# Side-chain swaps in a nanobody against flavin reductase

The target was flavin reductase from Pseudolabrys taiwanensis: MCEALARLFQMDASLGLPPKMTVSFATDEAATKRDAFRRAMRGLASGVCIVAAGYAEHRAGIVATSVSSFSLSPPTLLVCVAHRSSLSPALRRFCHFSVNILRASQADLADRFSGQTGTEGSKRFAAGDWITLVTGAPVLVDALASIDCDVDEIIDRHTHSIVLGRVAAVRADEGGDALGHRLGSYFRIGDNGDQKGSA

The starting nanobody, numbered sequentially along its chain, was: QVQLVETGGGLVQAGGSLRLSCAASGNISSIRIMGWFRQAPGKQRELVAAITRFGFKEYADSVKGRFTISRDNTKGSVYLQMNSLKPEDTAVYYCAALAAGRDIPEADYWGRGTQVTVSS

Predicted complex (target, then binder):
Amino acid sequence: MCEALARLFQMDASLGLPPKMTVSFATDEAATKRDAFRRAMRGLASGVCIVAAGYAEHRAGIVATSVSSFSLSPPTLLVCVAHRSSLSPALRRFCHFSVNILRASQADLADRFSGQTGTEGSKRFAAGDWITLVTGAPVLVDALASIDCDVDEIIDRHTHSIVLGRVAAVRADEGGDALGHRLGSYFRIGDNGDQKGSA
Amino acid sequence: QVQLVETGGGLVQAGGSLRLSCAASGNISSIRIMGWFRQAPGKQRELVAAITRFGFKEYADSVKGRFTISRDNTKGSVYLQMNSLKPEDTAVYYCAALAAGRDIPEADYWGRGTQVTVSS
């Protein structure tokens, strides 16, 4: 019995199964942890922003859910930006960016800046109305709020950079619902989000 | 407050080289972009080269391949290596610094300039 099974594995071993088995074991552990982490993070409800930088045909913009307030003294925020993103070189070239907090009604614009519509590069900016405030970064006129930043620091780690933005100007509308994202879907974040369970 | 001092100008024959240096002092941590501008007699001041604190470099088309800008991040100094100089490069060269964008009383700093003269 054991010798017959050993011969079957010898046929597979002669095809390099031990190296595959070794690679599979290491890959399985790392992949399992990565998948578990990704699934857990999908549950974190997040506000949807467009982060934009550059000028004219050199404009770049991405959808981000990684924006966080960092300090009020002085006003500073952070965003995590993938090294492969077209935004990454724009941040280093122009030393500025805007954070545009999207309204619940702006999911189509979010799709455009996430690449869902196939639109690339500065052509993404053909939708929406864009102005400048202080730093020269593209600012979305109809956003729920827009934060115009100088790049303060870029901290490279692994596949991403933590980008600190020193706030130079703010444009905000005090009313309206924000666009949220959870479990791969958009949802509305409203001022009357007090819909507690009927108990 | 930021102060900028240029050195390295002078007279050189066509085809020669010069290296300009710009030393910054004062509140240099606020500087995002440094660069070189030049102004020939009767002409408007023009950008020659710029470098951001993150290492991105930009050059005027007329100097690409001949001039190289560099920055010493520890000193806040900026250098312009000028090779293959032409009589058309004759100008006063100014170091400039752009602070982070603000509501703007301190957005731009300029040095006094250094003369570069290229004889044929």
């Amino acid at each position: 019995m054991c010798e017959a099974l050993a011969r079957l594995f010898q046929m597979d071993a002669s095809l390099g199964l031990p190296p595959k088995m070794t690679v599979s074991f290491a890959t399985d552990e790392a992949a399992t942890k990565r998948d578990a982490f990704r699934r857990a993070m999908r549950g974190l409800a997040s506000g949807v922003c467009i982060v934009a930088a550059g000028y004219a045909e050199h404009r770049a913009g991405i959808v981000a859910t990684s924006v966080s307030s960092f300090s009020l003294s002085p006003p500073t925020l952070l965003v995590c930006v993938a090294h492969r993103s077209s935004l990454s070189p724009a941040l280093r070239r122009f030393c500025h960016f805007s954070v545009n907090i999207l309204r619940a009604s702006q999911a189509d614009l979010a799709d455009r800046f996430s690449g869902q519509t196939g639109t690339e590069g500065s052509k993404r900016f053909a939708a929406g109305d864009w102005i400048t405030l202080v730093t020269g970064a593209p600012v979305l006129v109809d956003a729920l709020a827009s934060i115009d930043c100088d790049v303060d620091e870029i901290i490279d780690r692994h596949t991403h950079s933590i980008v600190l933005g020193r706030v130079a100007a703010v444009r905000a509308d005090e009313g309206g619902d924000a666009l949220g994202h959870r479990l791969g879907s958009y949802f509305r974040i409203g001022d009357n989000g007090d819909q507690k369970g009927s108990a | 407050q930021v102060q900028l001092v240029e050195t390295g100008g002078g007279l050189v024959q066509a085809g020669g080289s010069l290296r300009l240096s710009c030393a910054a002092s004062g509140n240099i941590s606020s500087i995002r972009i440094m660069g070189w501008f030049r102004q020939a007699p009767g002409k408007q001041r023009e950008l020659v080269a710029a470098i951001t604190r993150f290492g991105f470099k930009e050059y005027a088309d007329s100097v690409k391949g001949r001039f190289t800008i560099s920055r010493d991040n520890t000193k806040g100094s900026v250098y312009l290596q000028m090779n293959s100089l032409k009589p058309e490069d004759t100008a006063v060269y100014y170091c400039a610094a752009l602070a982070a964008g603000r509501d703007i009383p301190e957005a731009d700093y300029w040095g006094r300039g250094t003369q570069v003269t290229v004889s044929s």

All structures and effects on binding described here were computational predictions, not measurements.

1. A100R, in CDR3, left predicted binding about the same. The alanine had only grazed the target's D150, whereas the arginine formed a salt bridge with it and lay against target T135 in a shifted pose. Pairing the charges brought no net gain, and the starting design was kept.

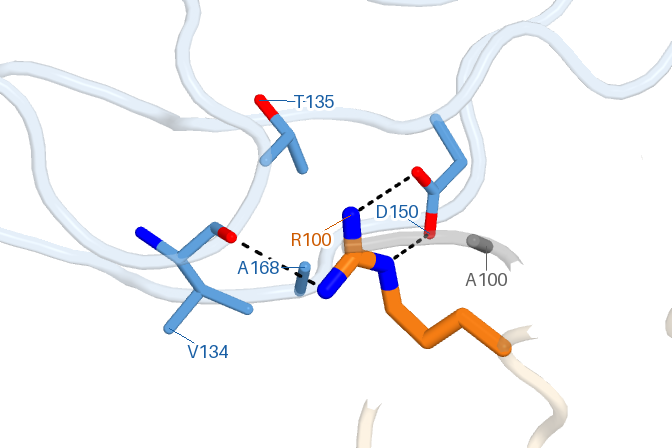
A100R near target V134, T135, D150 and A168, with the old binder laid onto the new pose, the old side chain gray, the new one orange and target residues blue. Here and below, any dashes link polar atoms that lie close in one sampled model; the text goes by what most predictions agree on, which may be fewer bonds.

2. T52V/R102T was predicted to impair binding severely. In CDR2, T52 had hydrogen-bonded to the backbone of R92 in a target helix and touched target R93 and C95, while R102 in CDR3 had barely reached target V134. The variant could not be placed reliably. Valine's lack of a hydroxyl was a plausible cause, though the swaps were not separated.

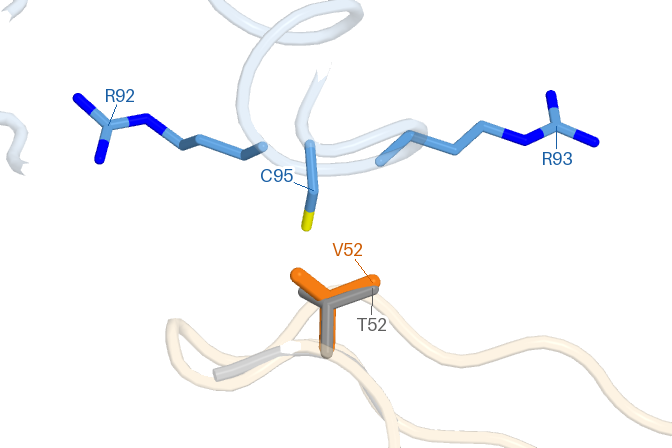
T52V, laid onto the earlier design's pose, beside target R92, R93 and C95.

3. F56W, in CDR2, came out ahead in the prediction and became the best design so far. The phenylalanine had rested on the target's R92 and R93, and the tryptophan rested on R93 alone. A broader aromatic ring may suit arginine's flat charged group, but the contacts themselves did not explain the gain.

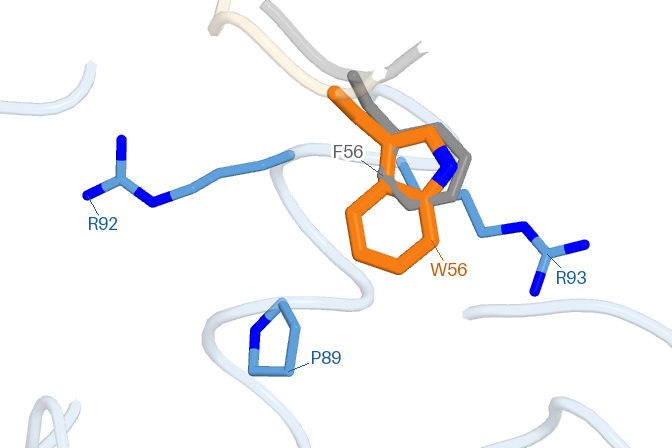
F56W with target P89, R92 and R93.

4. T52S/F54Y was predicted to bind much more weakly than the best design so far. Serine kept the hydrogen bond to target R92 but gave up threonine's packing. Also in CDR2, Y54 covered target R92, C95, V151 and I154 as phenylalanine had. It added a hydrogen bond to the backbone of target D152, while the binder's R53 lost its own, suggesting that the new hydroxyl displaced a useful partner.

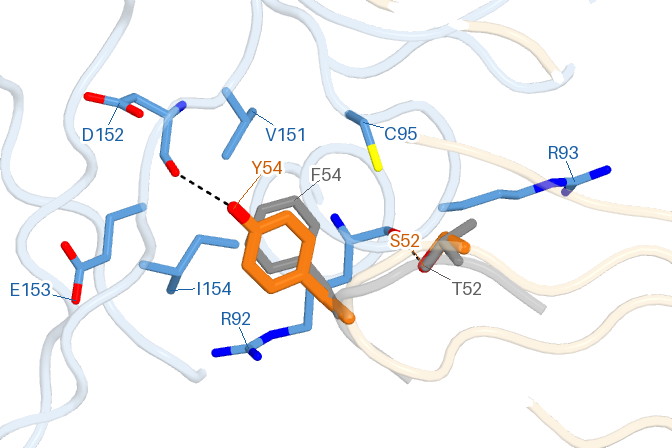
T52S/F54Y among target R92, R93, C95 and V151 to I154.

5. A100Y was predicted to bind worse and was dropped. Where alanine had made little contact, tyrosine leaned on target T135 and D150 and hydrogen-bonded to the T135 backbone. The pose shifted, and the binder's W56 reached target P89. These added contacts did not account for the setback.

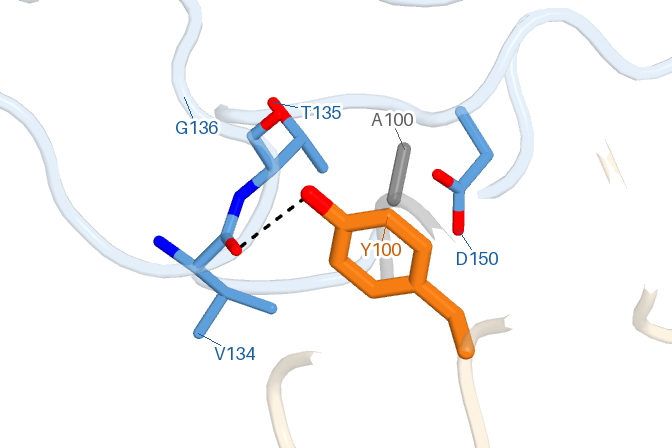
A100Y near target V134, T135, G136 and D150, with the old binder laid onto the new pose.

6. T52S/P105Y was predicted to improve binding, and both swaps were carried forward. S52 again kept only the bond to target R92, and CDR3 position 105 had no lasting target contact before or after. As the pose shifted, binder R32 bonded to the backbone of target T135 and binder R102 met target Y55, while binder E58 lost a salt bridge to target R93. Neither swap could be credited alone, but serine's acceptance here cast suspicion on F54Y in trial 4.

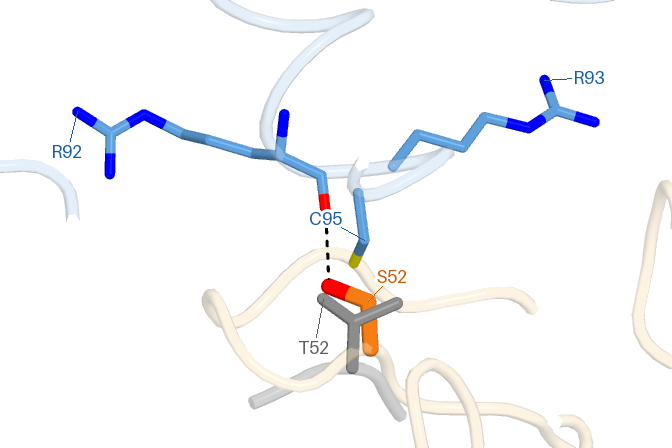
T52S beside target R92, R93 and C95.

7. R53K, in CDR2, made little difference to predicted binding, so arginine stayed. It had hydrogen-bonded to the backbone of V151 and D152 in a target strand, whereas lysine reached only V151. Another long, positive hydrogen-bond donor apparently sufficed, even without the D152 bond.

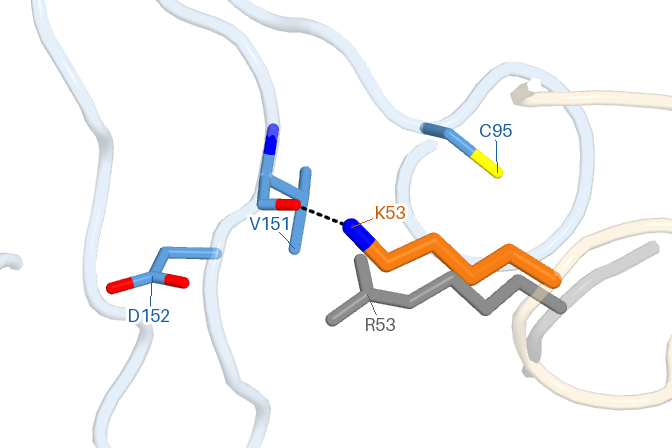
R53K with target C95, V151 and D152.

8. R53W/F54Q came out behind in the prediction. Tryptophan gave up arginine's bonds to the target strand and merely brushed target C95. Glutamine kept phenylalanine's packing partners and added a backbone hydrogen bond to target R92. Elsewhere, binder D103 and E106 reached target Y55, but binder R32 lost its bond to target T135. Either the missing strand bonds or the missing ring at 54 could have outweighed the gains.

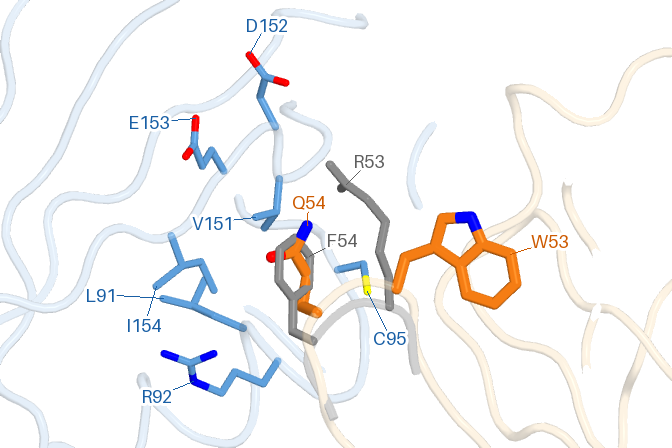
R53W/F54Q among target L91, R92, C95 and V151 to I154.

9. A100T was predicted to bind about as well as the best design so far and was not adopted. Threonine, like alanine in this pose, only skimmed target V134 and T135, so its hydroxyl seemed to have little to engage.

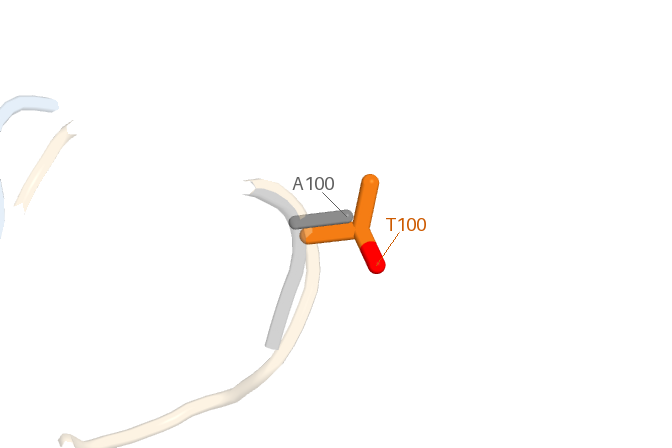
A100T, with no target residue close enough to be drawn.

10. I33E/S52Y was predicted to destabilize the complex greatly. I33, in CDR1, had lightly touched target R93, and S52 had bonded to the backbone of target R92. No dependable pose emerged for the variant. Tyrosine may have been too bulky so close to the helix, although the new charge at 33 could also have contributed.

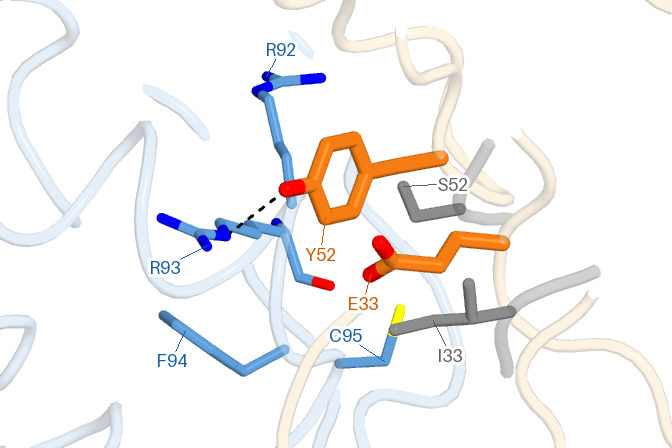
I33E/S52Y with target R92, R93, F94 and C95.

11. With I33T, the nanobody was predicted to bind more tightly, making this the best design so far. Threonine grazed target R93 just as isoleucine had, and the new contact appeared in CDR3, a backbone hydrogen bond from G101 to target Y55. The smaller, more polar side chain may have helped indirectly by letting that loop settle.

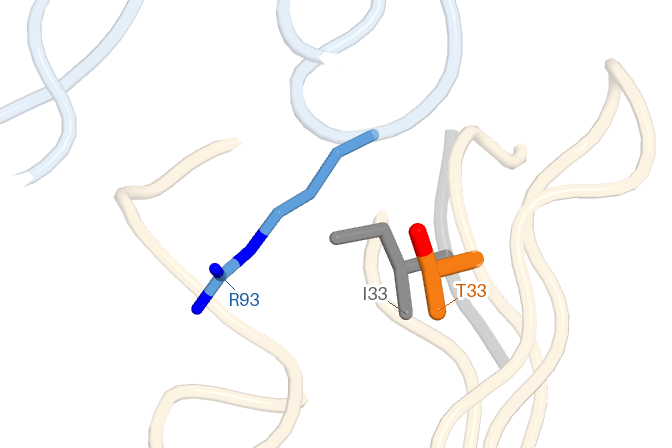
I33T beside target R93.

12. T33E/F54Y fell far behind in the prediction. Glutamate, like threonine, hardly touched target R93 and formed no salt bridge. Tyrosine lost phenylalanine's contact with target E153 and again bonded to the D152 backbone as binder R53 let go. Binder R32 also lost a salt bridge to target D150 while gaining a bond to the backbone of target F94. The repeat suggested that a hydroxyl fitted poorly at 54, though F54Y was never tried alone.

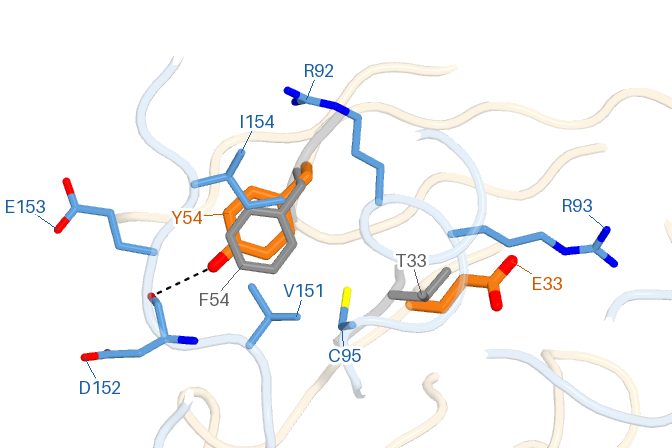
T33E/F54Y among target R92, R93, C95 and V151 to I154.

13. S52D/R53Y was predicted to bind far worse, and its placement was too uncertain to give contacts. The swaps replaced side chains that had bonded to the target backbone at R92, V151 and D152. Aspartate normally cannot donate a hydrogen bond as serine does, and tyrosine lacks arginine's charge and flexibility, so either could have been responsible.

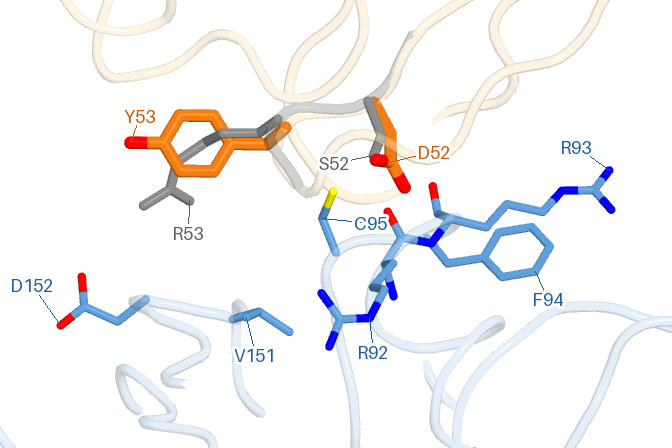
S52D/R53Y, laid onto the earlier design's pose, with target R92 to C95, V151 and D152.

14. S52G alone was predicted to impair binding sharply. Without a side chain, position 52 lost its bond to target R92 and had no consistent contact left. Binder F54 gained a backbone bond to R92, but the bonds from binder R53 to target D152 and binder G101 to target Y55 disappeared. This was the clearest sign that the small hydroxyl side chain helped position the wider interface.

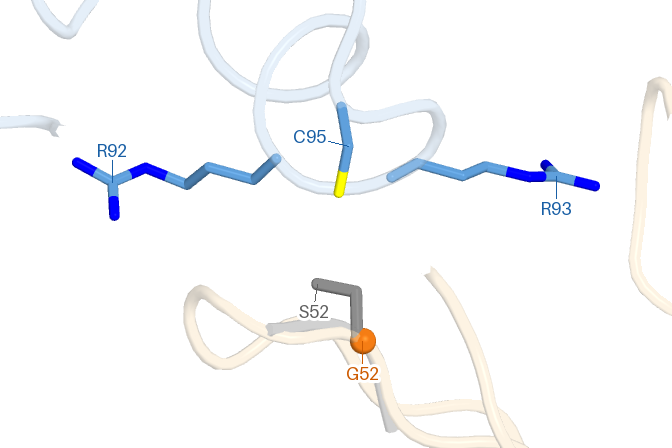
S52G beside target R92, R93 and C95.

15. F54N was predicted to bind much more weakly. Phenylalanine had spanned target R92, C95, V151, E153 and I154, whereas asparagine missed V151 and E153. Binder R32 and R53 picked up some packing, but R53 lost its bond to target D152. A short polar amide probably could not fill this partly hydrophobic patch between helix and strand.

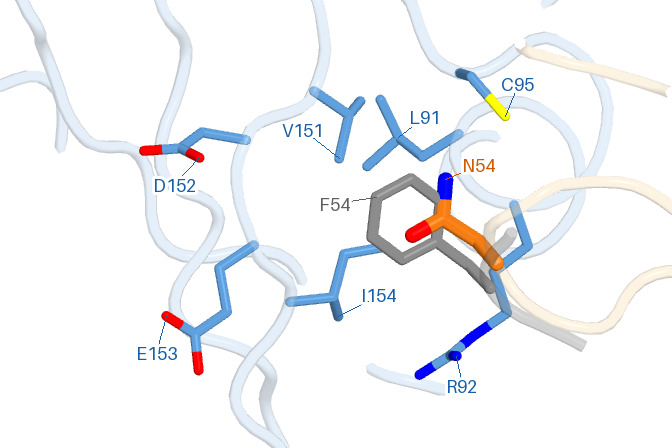
F54N among target L91, R92, C95 and V151 to I154.

The best design overall came from trial 11 and carried I33T/T52S/F56W/P105Y. It had a confidently modelled interface and was predicted to bind far better than the start. Its sequence was: QVQLVETGGGLVQAGGSLRLSCAASGNISSIRTMGWFRQAPGKQRELVAAISRFGWKEYADSVKGRFTISRDNTKGSVYLQMNSLKPEDTAVYYCAALAAGRDIYEADYWGRGTQVTVSS

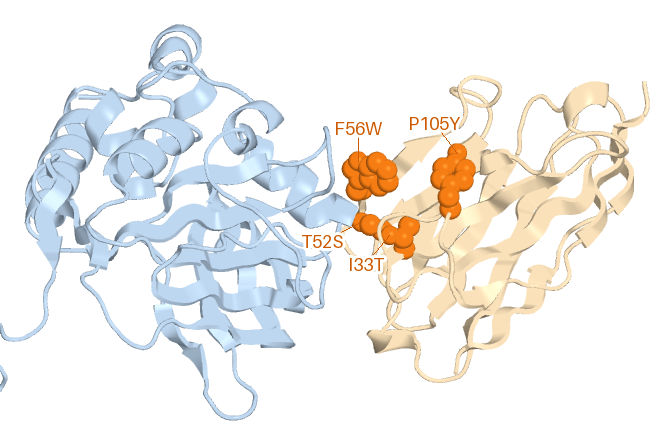
The whole final complex, with the target pale blue, the binder pale orange and side chains that differ from the start as orange spheres.

For this target, the predictions favored a CDR2 that bridged the helix at R92 and R93 and the strand from V151 to I154. On the binder, that meant a small hydroxyl side chain at 52, serine or threonine, to bond to the helix backbone, and arginine or lysine at 53 to bond to the strand. Phenylalanine was preferred at 54 to fill the space between them, and tryptophan at 56 to lie on the helix's arginines.

Around that core, binder R32 held target C95, T135 and D150, while binder G101 and R102 met target Y55. Threonine was favored over isoleucine at binder position 33 despite scant contact, and Y105 was never tested alone.

The predictions disfavored glycine at binder position 52, asparagine at 54 and tyrosine at 100, where no swap helped. With less certainty, because they came in pairs, they also disfavored valine, aspartate or tyrosine at 52, aromatics at 53, tyrosine or glutamine at 54, and glutamate at 33. Extra contacts alone were a poor guide, and every predicted gain preserved both the hydroxyl at 52 and the R53 and F54 beside it.